# Side-chain swaps in a minibinder against a DUF3857 protein

The target was a DUF3857 domain-containing protein from Bacteroidota.

Target sequence: MKTAKQNLTITLMLIVLLSLTFNMTKAQLRTPSSVGKYEKGTVTLENGDKVEGYIYMDMMNPQEFQKRVNLIDEKAYEAYTAGEKVEDVVYDANDVQSFTLENGKKFKQARYVNLFAKRKQDQIPKKLLLEVVTEGKITVFKKYHHTQGIVSPYLPDRMKVNDADYVKWQENNFEILSQKEGEEAKNMSTINIKSLVGDNKTVLMNYAKNKYGFRNLFTKGPVFESSFQQDTLEAFTRMVEDYNNS

Starting binder: MEEEIKQLKENFEDFVRAYEEGMKSATSPEEKEYVEKEFKEKLEPIIFLFKVLLDMELAEEEE

All structures and outcomes were computed, and none was measured by experiment.

## 1. N11Q and I46A

Under N11Q and I46A, predicted binding was worse, so the starting design remained the parent. Q11, in the binder's first helix, kept its hydrogen bond to the target's V223 backbone and reached F224, as did A46 in the second helix. However, the binder shifted and its K42 lost a hydrogen bond to target N173, which may have offset these gains.

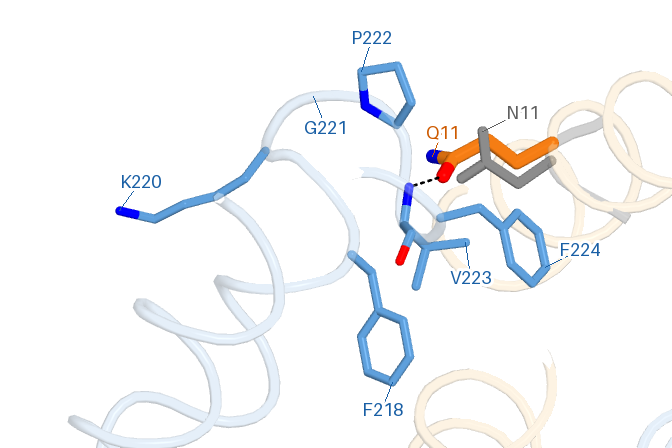
N11Q beside target P222, V223 and F224, with the old binder laid onto the new pose, the old side chain gray, the new orange and the target's residues blue. Dashes in these pictures mark polar contacts in a single prediction; the text follows the consensus of the predictions, so the two can differ.

## 2. A18N and E38G

When A18N and E38G were introduced, the computed verdict was little change, and the parent stayed. N18 lay against target Y154 as alanine had. G38 gave up a hydrogen bond to target S152 and most contact with Y154. The binder resettled with its K42 against target F224, perhaps compensating.

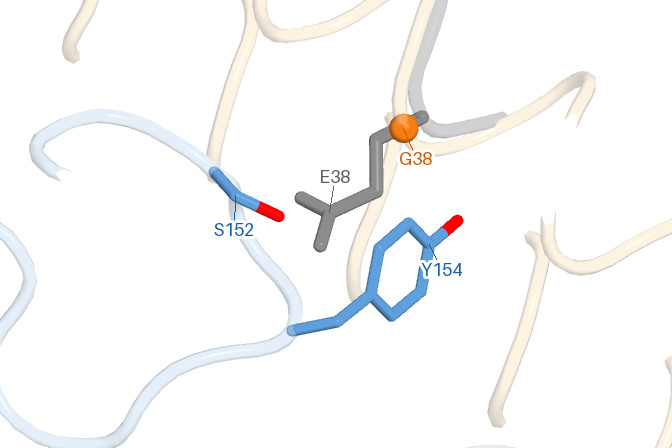
E38G beside target S152 and Y154, with the old binder laid onto the new pose.

## 3. F15G and K40E

Introducing F15G and K40E gave no clear shift in predicted binding, and neither was kept. Glycine all but removed the packing against target Y154 and F224, while position 40 only grazed target K118 with either charge. In the shifted pose, binder E36 formed a salt bridge with K118. The phenyl ring at 15 thus seemed dispensable.

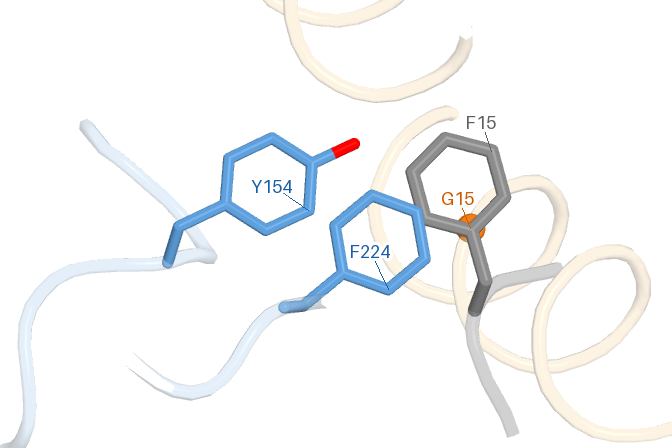
F15G beside target Y154 and F224.

## 4. A18W, E31V and L49I

It was A18W, E31V and L49I that were evaluated next, and the result, a looser predicted binder than the parent, was discarded. Originally, A18 had rested on target Y154, E31 had brushed I150, and L49 had nestled against L217, F218 and F228. The variant could not be placed reliably, so its contacts offered no explanation.

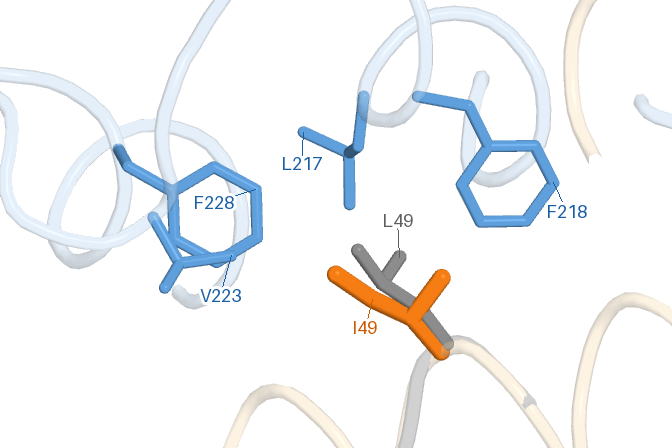
L49I beside target L217, F218, V223 and F228.

## 5. F15H, L49I and D55T

Here F15H, L49I and D55T were examined. Predicted binding was diminished, and the parent stood. H15 kept target Y154 but lost F224, whereas I49 and T55 retained their partners, including the hydrogen bond from 55 to target Y207. The binder moved, breaking N11's bond to the target's V223 backbone. L49I had now featured in two setbacks, though never alone.

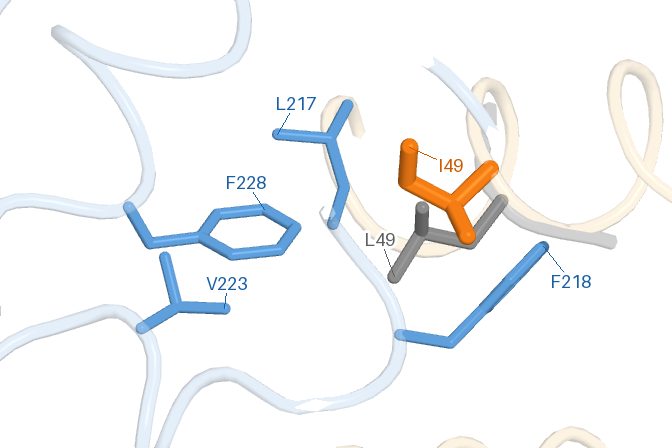
L49I with target L217, F218, V223 and F228.

## 6. Y34Q and M56L

Under Y34Q and M56L, predicted binding was better, and this design became the parent. Y34 had leaned on target T147, I150 and S152, whereas Q34 only skimmed that region. L56 exchanged target F214 for A208 while staying against R215. Binder N11 also gained a hydrogen bond to the target's G221 backbone, suggesting better seating, though neither swap could be credited alone.

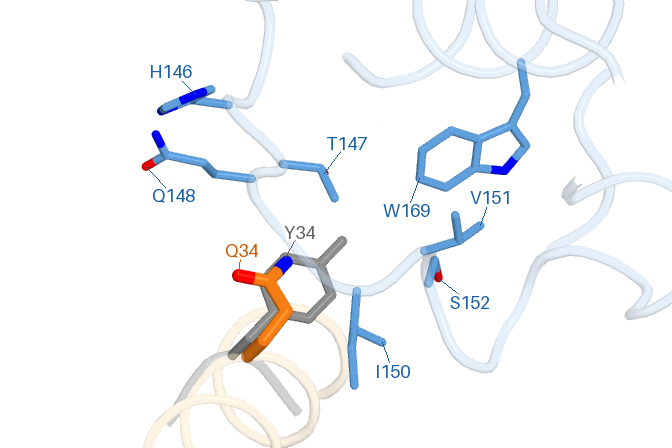
Y34Q beside target T147, Q148, I150 and S152.

## 7. K40D, E41S and I47Q

When K40D, E41S and I47Q were introduced, the computed verdict was impairment, and they were dropped. D40 made no lasting contact. The short S41 still touched target H145 but lost glutamate's hydrogen bond to it, and Q47 largely gave up isoleucine's packing on target S189. This thinning of contact along the second helix plausibly caused the decline.

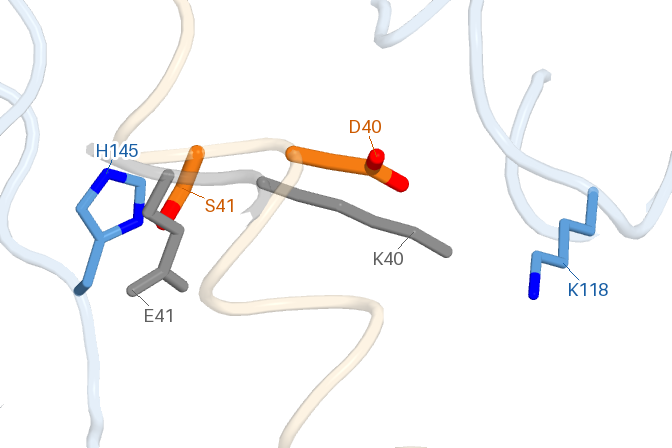
E41S and K40D beside target H145 and K118.

## 8. A18I, E41F and E44K

Introducing A18I, E41F and E44K gave an improvement in predicted binding and a new parent. I18 extended alanine's contact with target Y154 to P153 and F224. F41 traded the hydrogen bond to target H145 for broad packing across H145, N173, F174 and E175. E44 had sat close to the like-charged target E175; K44 formed a salt bridge with it and lay against F116.

Both added nonpolar surface and relief of repulsion probably helped. Binder E38 also switched its hydrogen bonding from target S152 to H145 and T147.

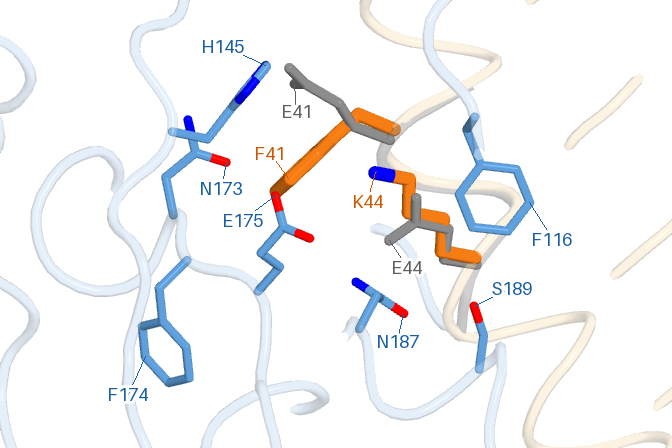
E44K and E41F beside target F116, H145, N173, F174 and E175.

## 9. Q7N, F41Q and L56I

It was Q7N, F41Q and L56I that were evaluated, and the resulting binder was predicted to be looser than the parent, which was retained. N7 gained a hydrogen bond to the target's F218 backbone. However, Q41 kept only H145 of the target patch that phenylalanine had covered, and I56 lost target A208. The lost packing apparently outweighed the new bond.

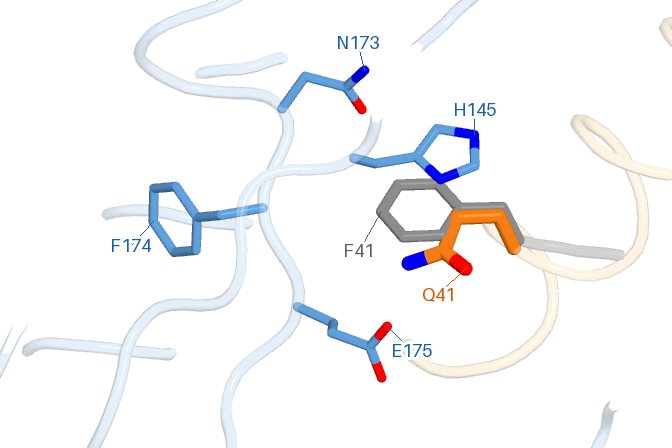
F41Q beside target H145, N173, F174 and E175.

## 10. V35I, K42H and P45K

Here V35I, K42H and P45K were examined. Predicted binding was enhanced, and all were carried forward. I35 stayed on target P153, and H42 on Y154 and F224. P45 had packed against target F228, whereas K45 also reached V223 and Q229 and hydrogen-bonded to the V223 backbone. That reach, and removal of a proline from within a helix, made P45K a likely but unproven contributor.

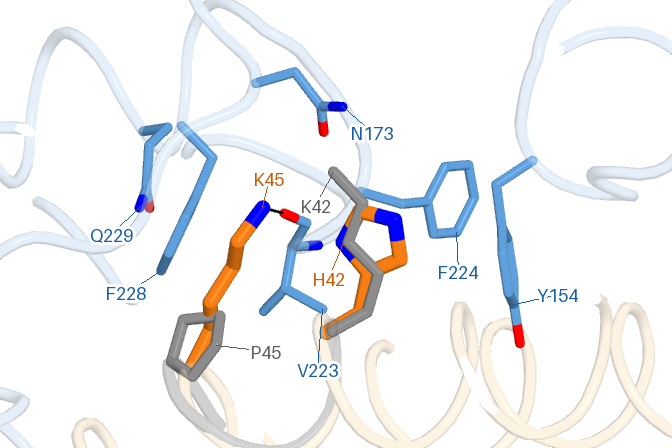
K42H and P45K beside target Y154, V223, F224, F228 and Q229.

## 11. E38M, F48L and K51N

Under E38M, F48L and K51N, predicted binding was worse, and the parent was kept. Methionine could not reproduce E38's hydrogen bonds to target H145 and T147, and the smaller L48 no longer reached target F214. N51 preserved the bond to the target's S189 backbone. The pose shifted, perhaps because both a polar and a hydrophobic anchor had weakened.

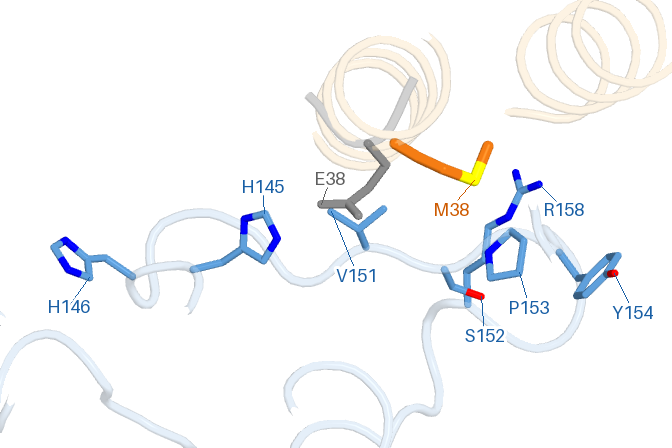
E38M beside target H145, V151, S152 and Y154.

## 12. K37I, E38R and K45M

When K37I, E38R and K45M were introduced, the computed verdict was severe impairment, and none was adopted. I37 lost lysine's packing on target H145 and its hydrogen bond to the H146 backbone. R38 bonded to target S152 and N173 in place of H145 and T147. M45 left target V223 for M188 and T232. Releasing both target loops together could account for the large drop.

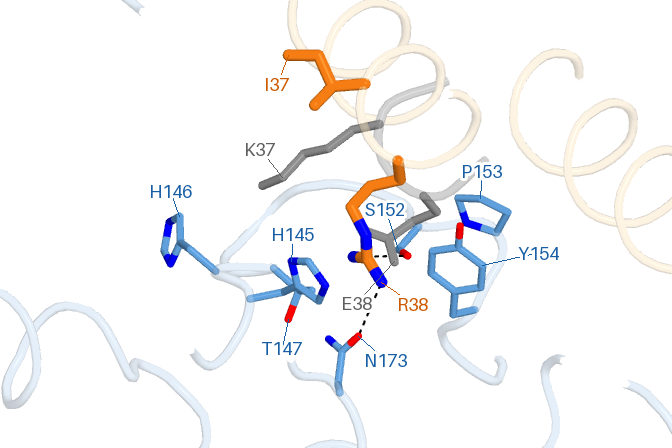
E38R and K37I beside target H145, H146, T147, S152 and N173.

## 13. E38Q, F48W and E60R

Introducing E38Q, F48W and E60R gave a large decline in predicted binding, leaving the parent in place. Q38 bonded to target S152 instead of H145 and T147. W48 kept phenylalanine's partners and added a hydrogen bond to the target's M188 backbone. R60 replaced a salt bridge to target R215 with neighbouring positive charges. That repulsion and the changes at 38 offered clearer explanations than the tryptophan did.

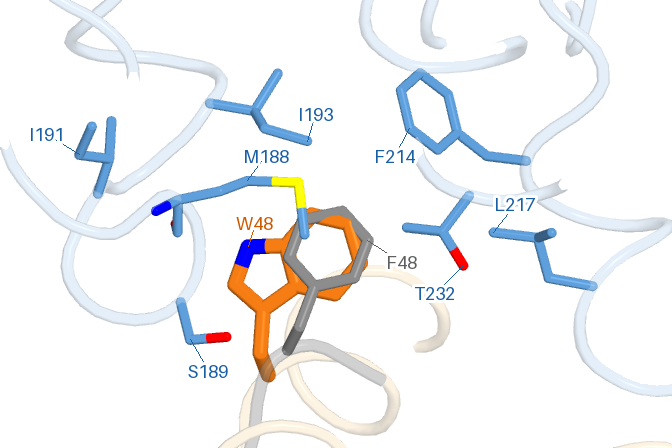
F48W among target M188, S189, I193, F214 and T232.

## 14. F15L, E30F and A59F

It was F15L, E30F and A59F that were evaluated, and the result, a tighter predicted binder, became the parent. L15 held on to target Y154 and regained F224. F30 met target Q148, where glutamate had made no lasting contact. A59 had merely grazed target A208, while F59 covered K194, Y207 and A208. Extending nonpolar contact toward both ends of the second helix was a plausible source of the gain.

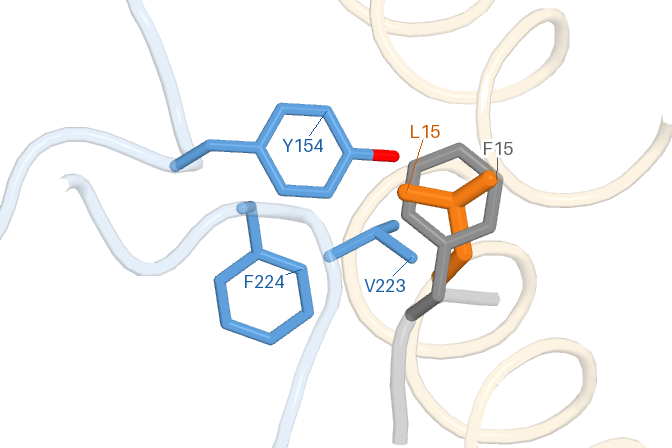
F15L beside target Y154, V223 and F224.

## 15. Q7A, Y19F and F41I

Here Q7A, Y19F and F41I were examined. Predicted binding was essentially unaffected, and the parent stayed. A7 mostly withdrew from target F218, and F19 lost the backbone hydrogen bond to target Y154. I41 kept target H145 and found W169 in place of N173, F174 and E175. Given the declines that accompanied serine and glutamine, position 41 seemed to favor hydrophobic bulk without requiring a ring.

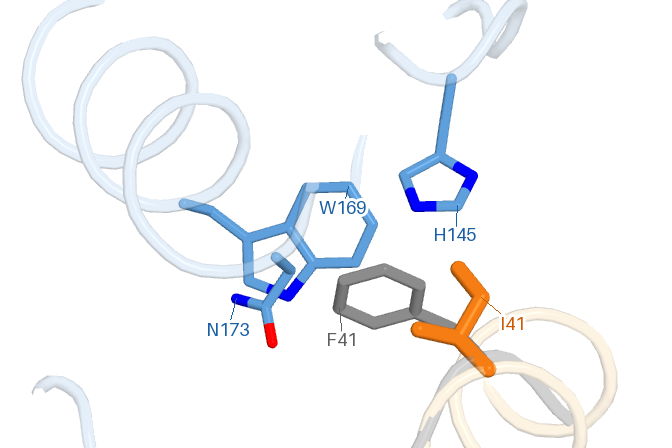
F41I beside target H145, W169 and N173, with the old binder laid onto the new pose.

## 16. E4D, L8M and Q34R

Under E4D, L8M and Q34R, predicted binding was worse, and the swaps were set aside. D4 formed a salt bridge with target R215, against which glutamate had packed. M8 remained on target F218, and R34 on Q148 and V151. These contacts did not explain the decline.

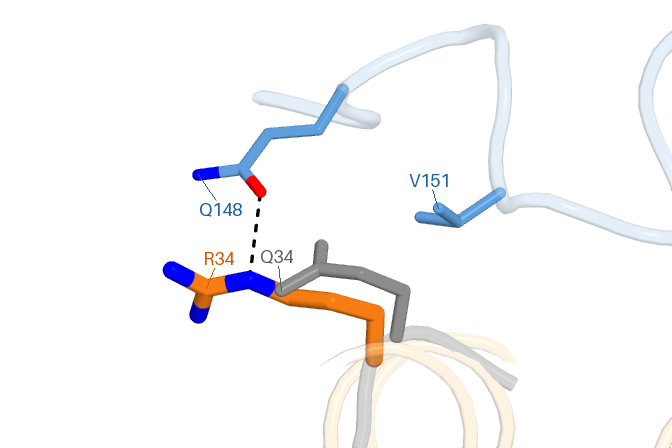
Q34R beside target Q148 and V151.

## 17. K45Y and E60Y

When K45Y and E60Y were introduced, the computed verdict was impairment, and the parent was retained. Y45 touched more of the target and hydrogen-bonded to its N187, but lost the bond to the V223 backbone. Y60 abandoned the salt bridge with target R215 and found no stable partner. The wider contact apparently did not repay those polar losses.

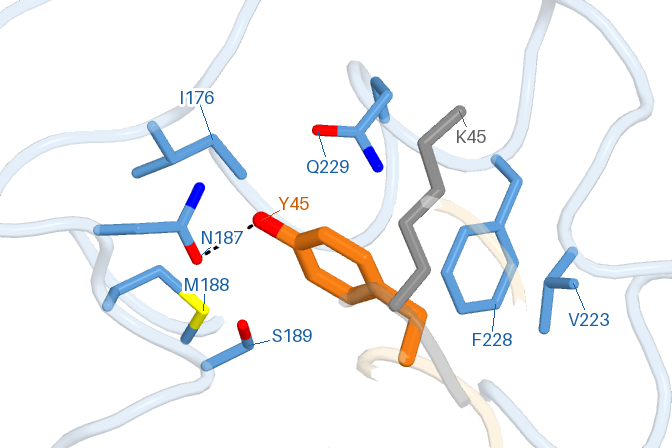
K45Y beside target N187, M188, S189, V223, F228 and Q229.

## The best design and what the target favored

The best design came from round 14 and combined the swaps of rounds 6, 8, 10 and 14. It was predicted to bind far better than the start, with a confidently modelled interface.

Final binder: MEEEIKQLKENFEDLVRIYEEGMKSATSPFEKEQIEKEFKFHLKKIIFLFKVLLDLELFEEEE

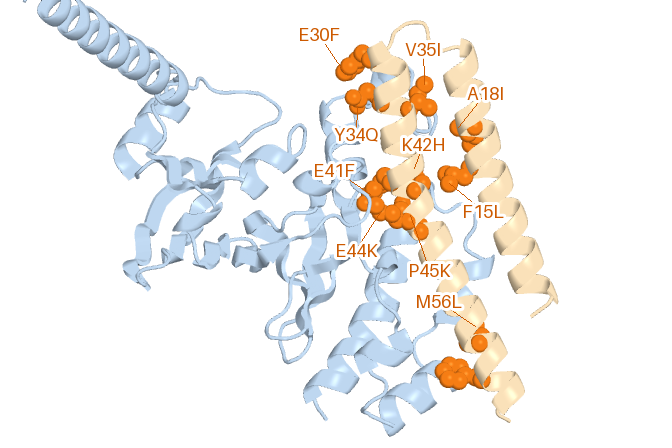
The final complex, with the target pale blue, the binder pale orange and side chains that differ from the start shown as orange spheres.

Because swaps came in groups, preferences at single positions remained inferences. The predictions favored a hydrophobic core of binder F48, L49, V52 and L53 against the target surface around M188, F214, L217, F218 and F228. Around it, they favored aliphatic residues at binder 15 and 18 against target Y154 and F224, leucine at 56, a sizeable hydrophobe at 41 beside target H145, and phenylalanines at 30 and 59 against target Q148 and Y207, respectively.

They also favored positive charge at binder 44 opposite target E175 and negative charge at 60 opposite target R215. Binder N11 and K45 supplied hydrogen bonds to the target's V223 backbone, and K37 and E38 held the target's H145–T147 loop. E38 had seemed dispensable in the starting design, but every replacement made after it bonded to H145 and T147 accompanied a decline.

The predictions argued for avoiding like charges across the interface, serine or glutamine at binder 41, and the loss of lysine at 45 or glutamate at 60. More tentatively, they disfavored isoleucine at 49 and either a smaller or a larger side chain than phenylalanine at 48.